The starting design was a 66-residue helical minibinder that rested its third helix against a nucleotidyl transferase domain-containing protein, or possibly one domain of it.

Target sequence: MINVIVPMAGRGKRFADVGYQKPKPFIDVLGKPMILKVVDNLFVNGDVSYTFICLSSFFEEYGEEFKSLLVDNGTKFNIVQVDKVTEGAACTVLFAKDIINNDNEMIIANCDQLVLDYNFMNHSINFYREEKADGGILCFLNNHPKWSYVSIDSNLCIMKVVEKQVISNIATVGVYYYRKGKYFVDSAEEMISSNFRVNNEFYVAPAFNNMICRNQKIVPYMINKMVGLGTPEDLEVYKNRAKQ

Starting binder sequence: MSEEKELLEEFLEAYEYAKENNLSVEEFKQILKKRQKKFKNKPVSENIIQIMLILYNQYRYKKASQ

The predicted pose of the binder on its target:
Amino acid sequence: MINVIVPMAGRGKRFADVGYQKPKPFIDVLGKPMILKVVDNLFVNGDVSYTFICLSSFFEEYGEEFKSLLVDNGTKFNIVQVDKVTEGAACTVLFAKDIINNDNEMIIANCDQLVLDYNFMNHSINFYREEKADGGILCFLNNHPKWSYVSIDSNLCIMKVVEKQVISNIATVGVYYYRKGKYFVDSAEEMISSNFRVNNEFYVAPAFNNMICRNQKIVPYMINKMVGLGTPEDLEVYKNRAKQ
Amino acid sequence: MSEEKELLEEFLEAYEYAKENNLSVEEFKQILKKRQKKFKNKPVSENIIQIMLILYNQYRYKKASQ
């Protein structure tokens, strides 16, 4: 049983600012709502459930349409509602604590990106299991300060994770693996109780440092190709490449 | 030819050699470290070595599980 957690309780301001009428998850991406493109991209073999964490206001207006799309897509899902925009994605994921605070494997995945490497979810999960890792981070080569970065020790394990600071050429993709969901809960609650923020937010990636401090084994999984869908500019880049 | 381009060509050749000869990650690391001595920009070459070791470890793992 694997829990895939997709936090989507952000404001979506950048699309709204340029006149999009629909919320980000429902923006058309080459004939399909963005969230369905993302869900299909996050396919996992076997017993998997997808938990979407959304604002109550989004659910009131779009909830029935969203559920219908997921049912028609054959997706096994849960919906968790939050009343207000949270203090960051780590806080948002913790609203699913009753679902994830256990020994089941868990993945936190962004709602607004696509990884294009073939079967990357299943390949990375199998790699983490065979490495006997406590956590895993999908990574790619980059040097732009908008990403989170990791540094690696001599055993090829992650020894440090830094949000939005270029400490290496190994950038994180927003797909985070935990051997047990309770590992995330413990680490995220510790990070929040110590008030560790970046840009005044509690991000998901830095909570891995709390696991590292407990001597838990975190490994990178390198991918070659990913695209962002989180801004109008990102979406246009993706659409232009797809015309090829 | 830039030093970075020459470095990448040397390291990719070593990577293909390691695959062909089924080298361990440690053996591959030693070849990369030896070839690194030709190049002056240590932070750049060290970073590339780290990345290639991660990729080679993934390759060996996938190969062994087939």

All structures and outcomes here reflect how a computer model saw the interface, and none was measured in a laboratory.

At one end of the contact, binder N47 hydrogen-bonded to target N169, and binder Q50 to the backbone of target I152. In the middle, binder I51, I54 and L55 covered a hydrophobic patch on the target's strands (L141, I152, I170, P220 and M222), while binder L53 and N57 met the target's loop residue L156. Farther along, binder Q58 lay against target F127, Y221 and M222, and binder Y61 reached F127 and E130 on a target helix.

## Variant 1: Q50R/Q58I

With Q50R/Q58I, the binder was predicted to hold the target more loosely than the starting design did. Binder Q50 and Q58 had hydrogen-bonded to the target backbone at I152 and M222, respectively, and the variant had no reliable placement. Isoleucine cannot make such a side-chain bond and arginine has a different reach, but either mutation could have been responsible.

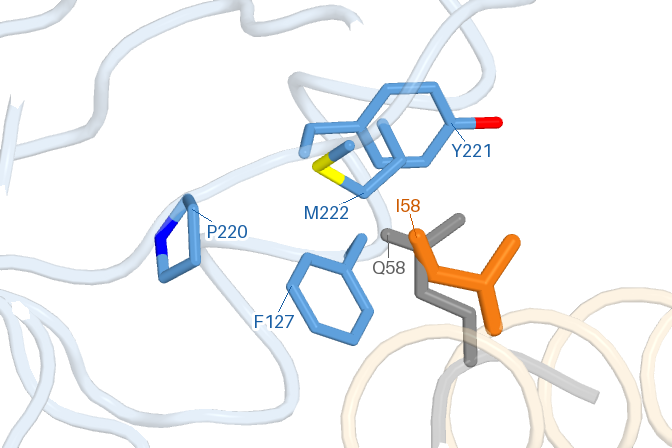
Q58I beside target F127, Y221 and M222, with the old side chain in gray, the new one in orange and target residues in blue. Only one of the repeated predictions is pictured each time, with dashes for its possible hydrogen bonds; some don't hold up in repeat predictions, and the text doesn't count them.

## Variant 2: Y61N

The Y61N variant was expected to bind less strongly than the working design, still the starting sequence. The tyrosine had rested on target F127 and E130, and with asparagine the model could not settle on a pose. A small polar side chain probably covered too little of the target helix.

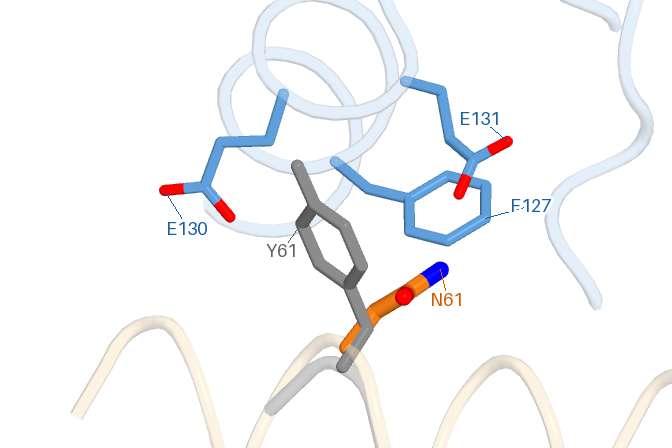
Y61N overlaid on the earlier pose, near target F127, E130 and E131.

## Variant 3: I54W

Within the binder, I54W decreased the predicted affinity. The isoleucine had nestled among target I152, P220 and M222, whereas tryptophan yielded no dependable complex. Its large, rigid ring may have been too much for this central site.

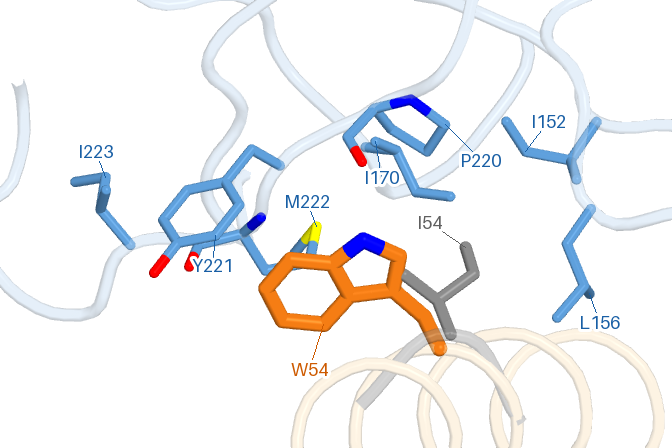
I54W overlaid on the earlier pose, among target I152, L156, P220 and M222.

## Variant 4: I54V/Q58L

Under I54V/Q58L, computed affinity went down. The binding position became uncertain. Valine would fill less of the space by target I152 and P220, and leucine could not keep the glutamine's hydrogen bond to target M222, but the two effects could not be separated.

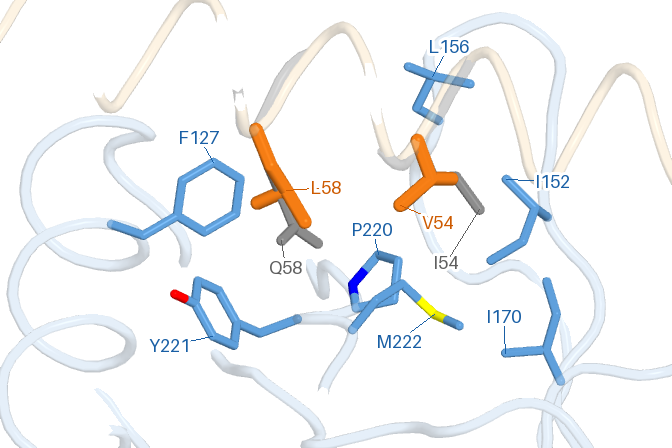
I54V/Q58L overlaid on the earlier pose, with target F127, I152, P220 and M222.

## Variant 5: L55F

The predicted outcome of L55F was an improvement in binding. The leucine had touched target M222, and phenylalanine kept that contact while also reaching target L141. The larger ring seemed to cover more of the hydrophobic patch. L55F entered the working design.

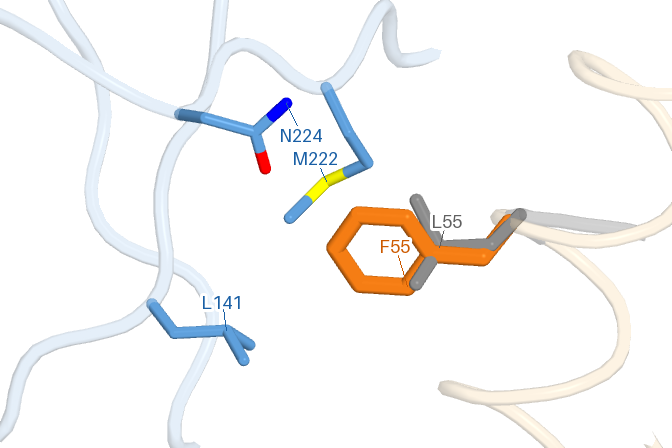
L55F beside target L141, M222 and N224.

## Variant 6: N47E/Y61E

With N47E/Y61E, the binder was modelled as binding far more loosely. In the working design, binder N47 hydrogen-bonded to target N169, while binder Y61 lay on target N126, F127 and E130 and bonded to the N126 backbone. The variant had no trustworthy pose. Losing the ring and placing a negative charge near target E130 and E131 was a plausible cause, though N47E may have contributed.

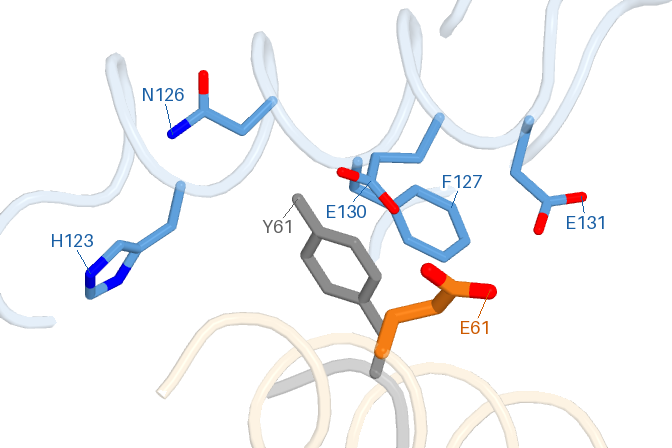
Y61E beside target N126, F127, E130 and E131.

## Variant 7: Q58R

The Q58R variant was predicted to bind much less strongly than the working design. Glutamine had fitted against target F127, Y221 and M222 while bonding to the M222 backbone, and with arginine no clear binding mode emerged. Arginine can also donate hydrogen bonds, so the site probably needed the glutamine's size and neutral amide.

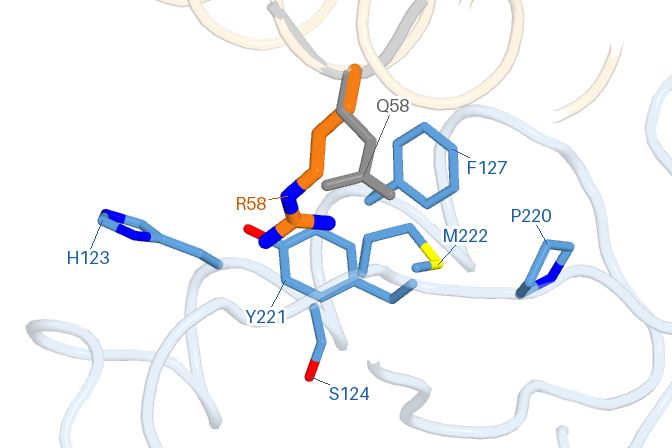
Q58R overlaid on the earlier pose, near target F127, Y221 and M222.

## Variant 8: N57R

N57R greatly increased the binder's computed affinity. In the working design, the asparagine only grazed target F127, E131 and L156. Arginine lay against F127 and L156, formed a salt bridge with E131 and hydrogen-bonded to the L156 backbone. Its long chain and positive tip apparently suited a site that was both hydrophobic and acidic. The mutation was carried forward with L55F.

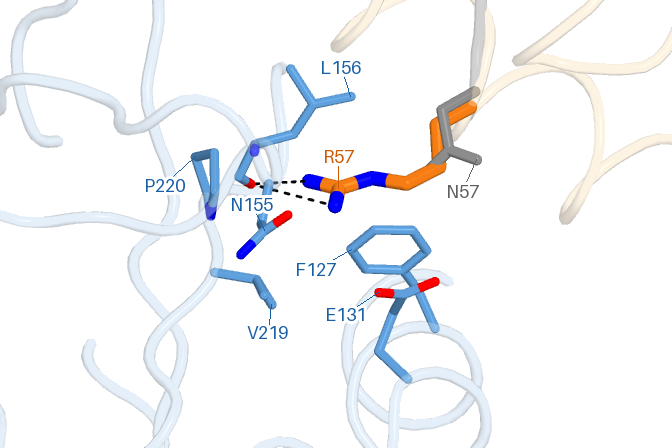
N57R with target F127, E131 and L156.

## Variant 9: Q50T/Y61F

Under Q50T/Y61F, predicted affinity went up. Binder T50 still touched target I152 but lacked the glutamine's bond to its backbone. Binder F61 gave up the tyrosine's contact and hydrogen bond with target E131, stayed on F127 and E130, and picked up N126. Those hydrogen bonds thus seemed dispensable, though neither mutation could be credited alone. Both were kept.

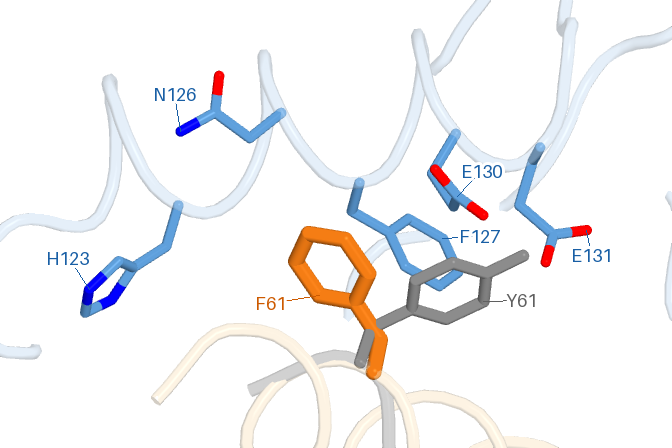
Y61F beside target N126, F127, E130 and E131.

## Variant 10: N47Q

For N47Q, the modelled outcome was essentially no change in binding. Glutamine hydrogen-bonded to target N169 as asparagine had, which suggested room for either length of amide. The working design retained N47.

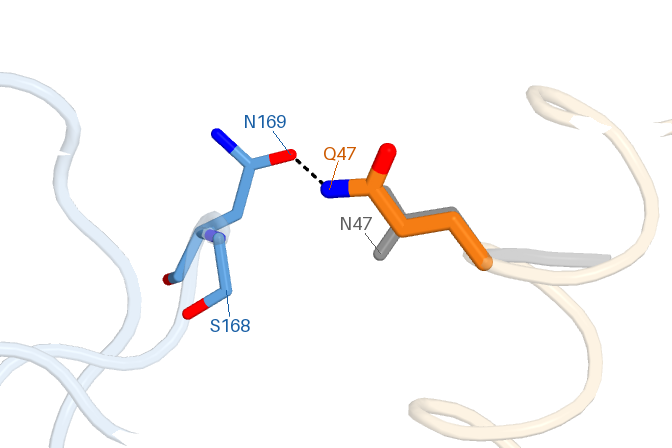
N47Q near target S168 and N169.

## Variant 11: L53F

With L53F, the binder was expected to bind more loosely. Phenylalanine rested on target L156 just as leucine had. Elsewhere, binder K29 gained contact with L156, while binder Q58 lost contact with target F127. The bulkier ring may have nudged the helix out of its preferred seating, and L53 was kept.

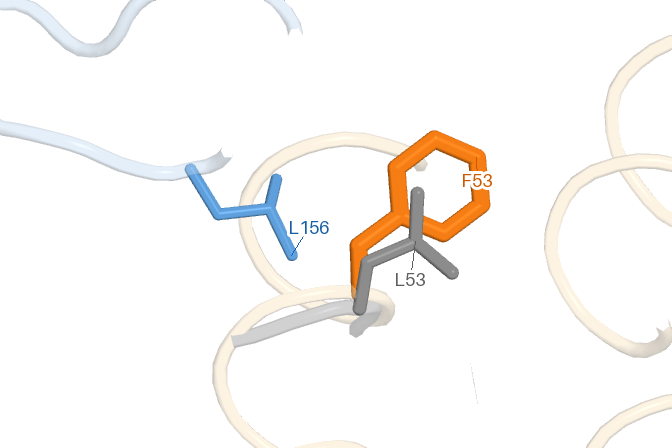
L53F beside target L156.

## Variant 12: V44K

The V44K variant was predicted to bind about as strongly as the working design. Neither side chain at this third-helix position made lasting contact with the target. Binder I51 lost touch with target I170 at no evident cost, and the mutation was not adopted.

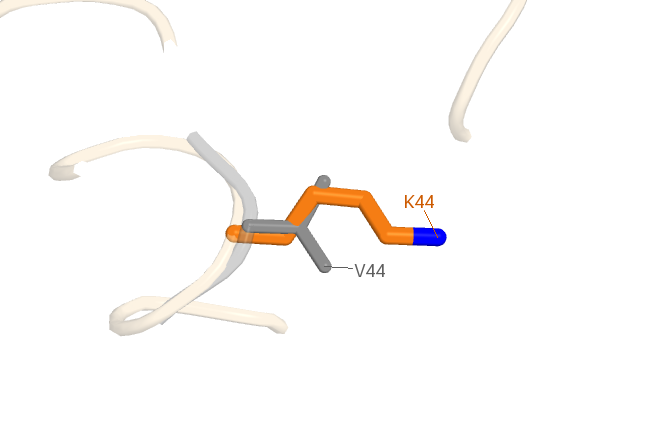
V44K, with no target residue close enough to draw.

## Variant 13: E10S

E10S left the computed affinity about where it was. The position lay in the binder's first helix, where neither glutamate nor serine engaged the target consistently. E10 stayed.

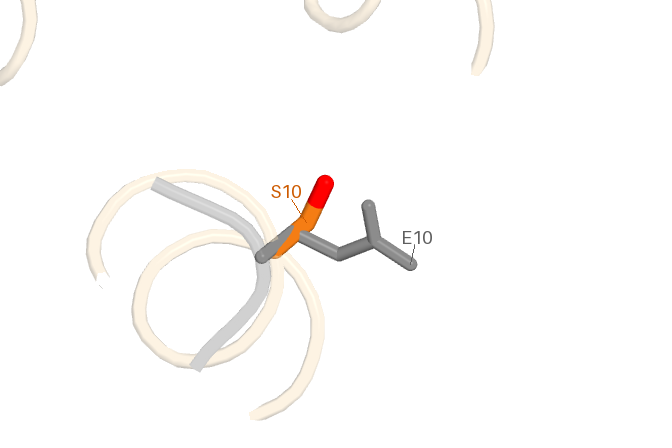
E10S, with no target residue near enough to show.

## Variant 14: R57N

Under R57N, modelled affinity went down. The restored asparagine touched target L156 but lost the arginine's bond to that residue's backbone, along with the F127 contact and the E131 salt bridge. This supported the value of arginine even with T50 and F61 in the binder, and R57 remained.

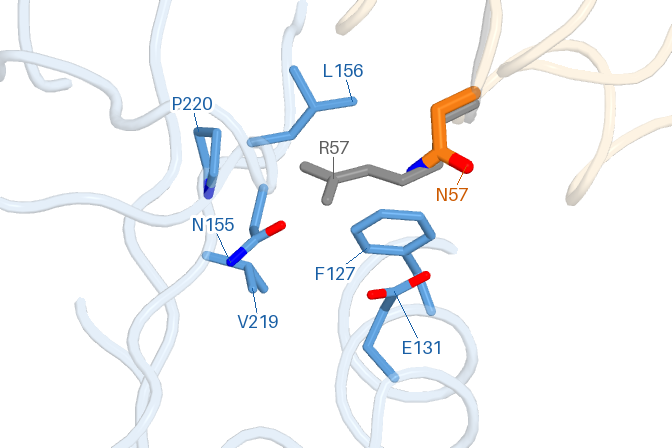
R57N with target F127, E131 and L156.

## Variant 15: L12K

The predicted result of L12K was no real change in binding. Neither leucine nor lysine at this first-helix position held a contact with the target. Binder I51 again slipped away from target I170 without apparent penalty, and the working design kept L12.

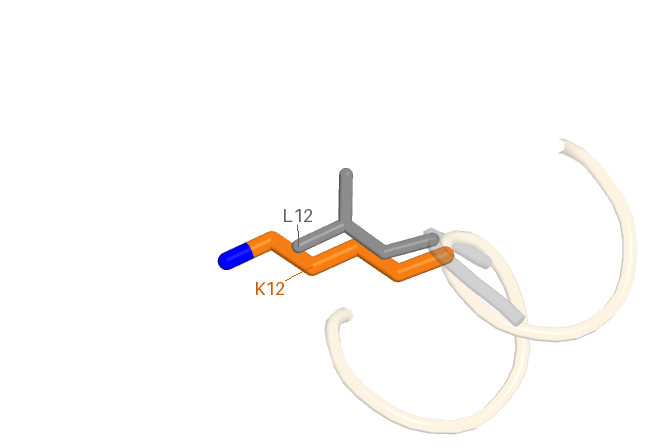
L12K, with no target residue within drawing range.

## Variant 16: K38R

With K38R, the binder was expected to bind much like the working design. The swap preserved a positive charge in the second helix, and neither residue had a stable target contact. It was not carried forward.

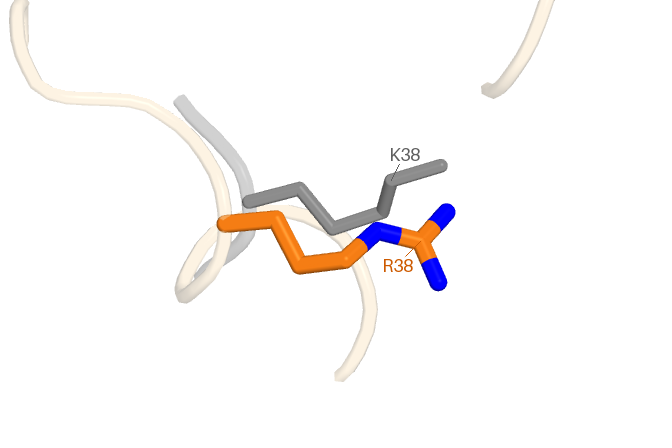
K38R, with no target residue close enough to appear.

## Variant 17: R57E

The R57E variant was predicted to bind far less strongly than the working design. Arginine had linked target F127, E131 and L156, and with glutamate the model found no convincing complex. The reversed charge probably turned attraction to E131 into repulsion, besides removing the donor for the L156 backbone. R57 was retained.

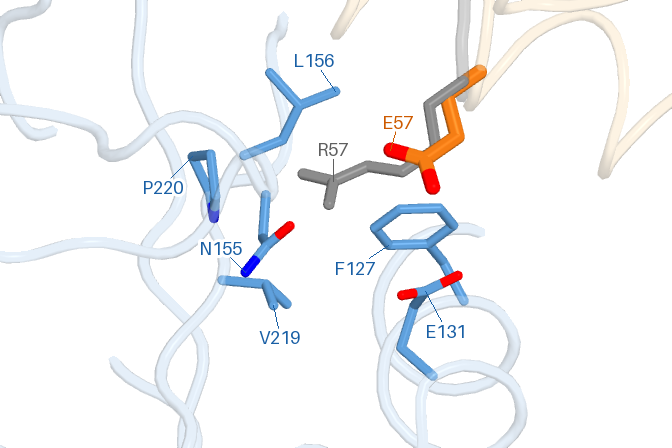
R57E near target F127, E131 and L156.

## Variant 18: Q58F

Q58F sharply decreased the predicted affinity. Phenylalanine stayed against target Y221 but lost the glutamine's contacts with F127 and M222, including the backbone hydrogen bond. Binder K29 gained a bond to the backbone of target S154, and binder I51 left target I170, suggesting a shifted pose. An aromatic ring apparently could not stand in for the amide, so Q58 stayed.

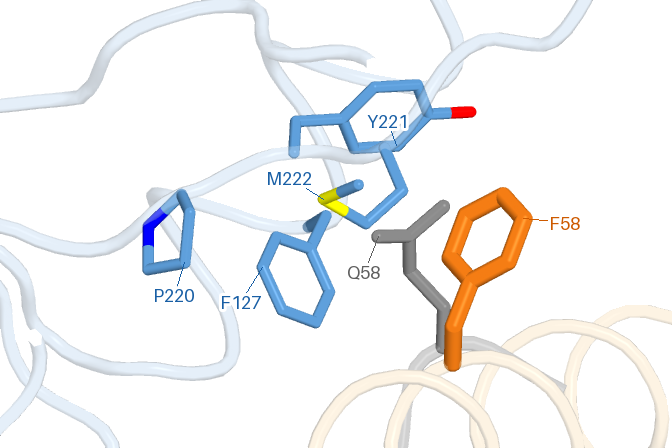
Q58F beside target F127, Y221 and M222.

## The final design and the target's preferences

The best design was variant 9, carrying Q50T/L55F/N57R/Y61F. It had a confidently modelled interface and was predicted to bind far better than the start.

Final binder sequence: MSEEKELLEEFLEAYEYAKENNLSVEEFKQILKKRQKKFKNKPVSENIITIMLIFYRQYRFKKASQ

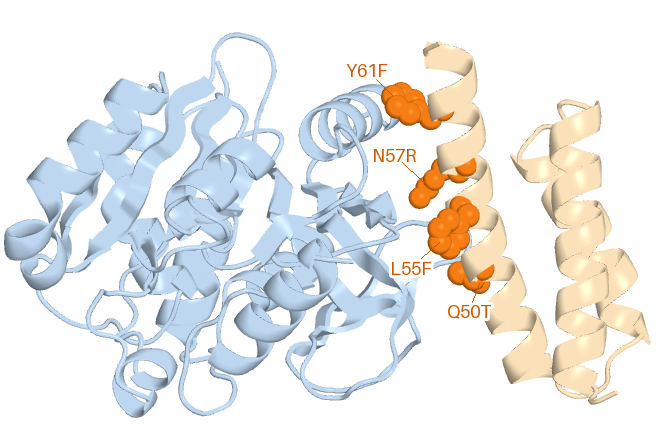
The final complex, with the target in pale blue, the binder in pale orange and side chains that differ from the start as orange spheres.

The predictions favored a single helix laying hydrophobic side chains across the target's strands, with well-placed polar anchors alongside. The anchors were arginine at binder position 57, reaching target E131 and the L156 backbone, and glutamine at 58, bonding to the target M222 backbone. Every variant that replaced either fared worse, although isoleucine and leucine at 58 were tried only with other mutations.

Hydrophobic size had to match the site. The predictions favored phenylalanine at binder position 55, over target L141 and M222, but leucine at 53 and isoleucine at 54, where larger aromatic residues did worse. Position 61 appeared to need a ring against target F127 and E130, with phenylalanine there and threonine at 50 favored as a pair. Either amide served at 47, I51 was never varied, and the mutations away from the interface made little difference. The changes to avoid, by these predictions, were extra bulk at 53 or 54, a short side chain at 57 or 61, any of the tested replacements for Q58, and negative charge facing target E130 and E131.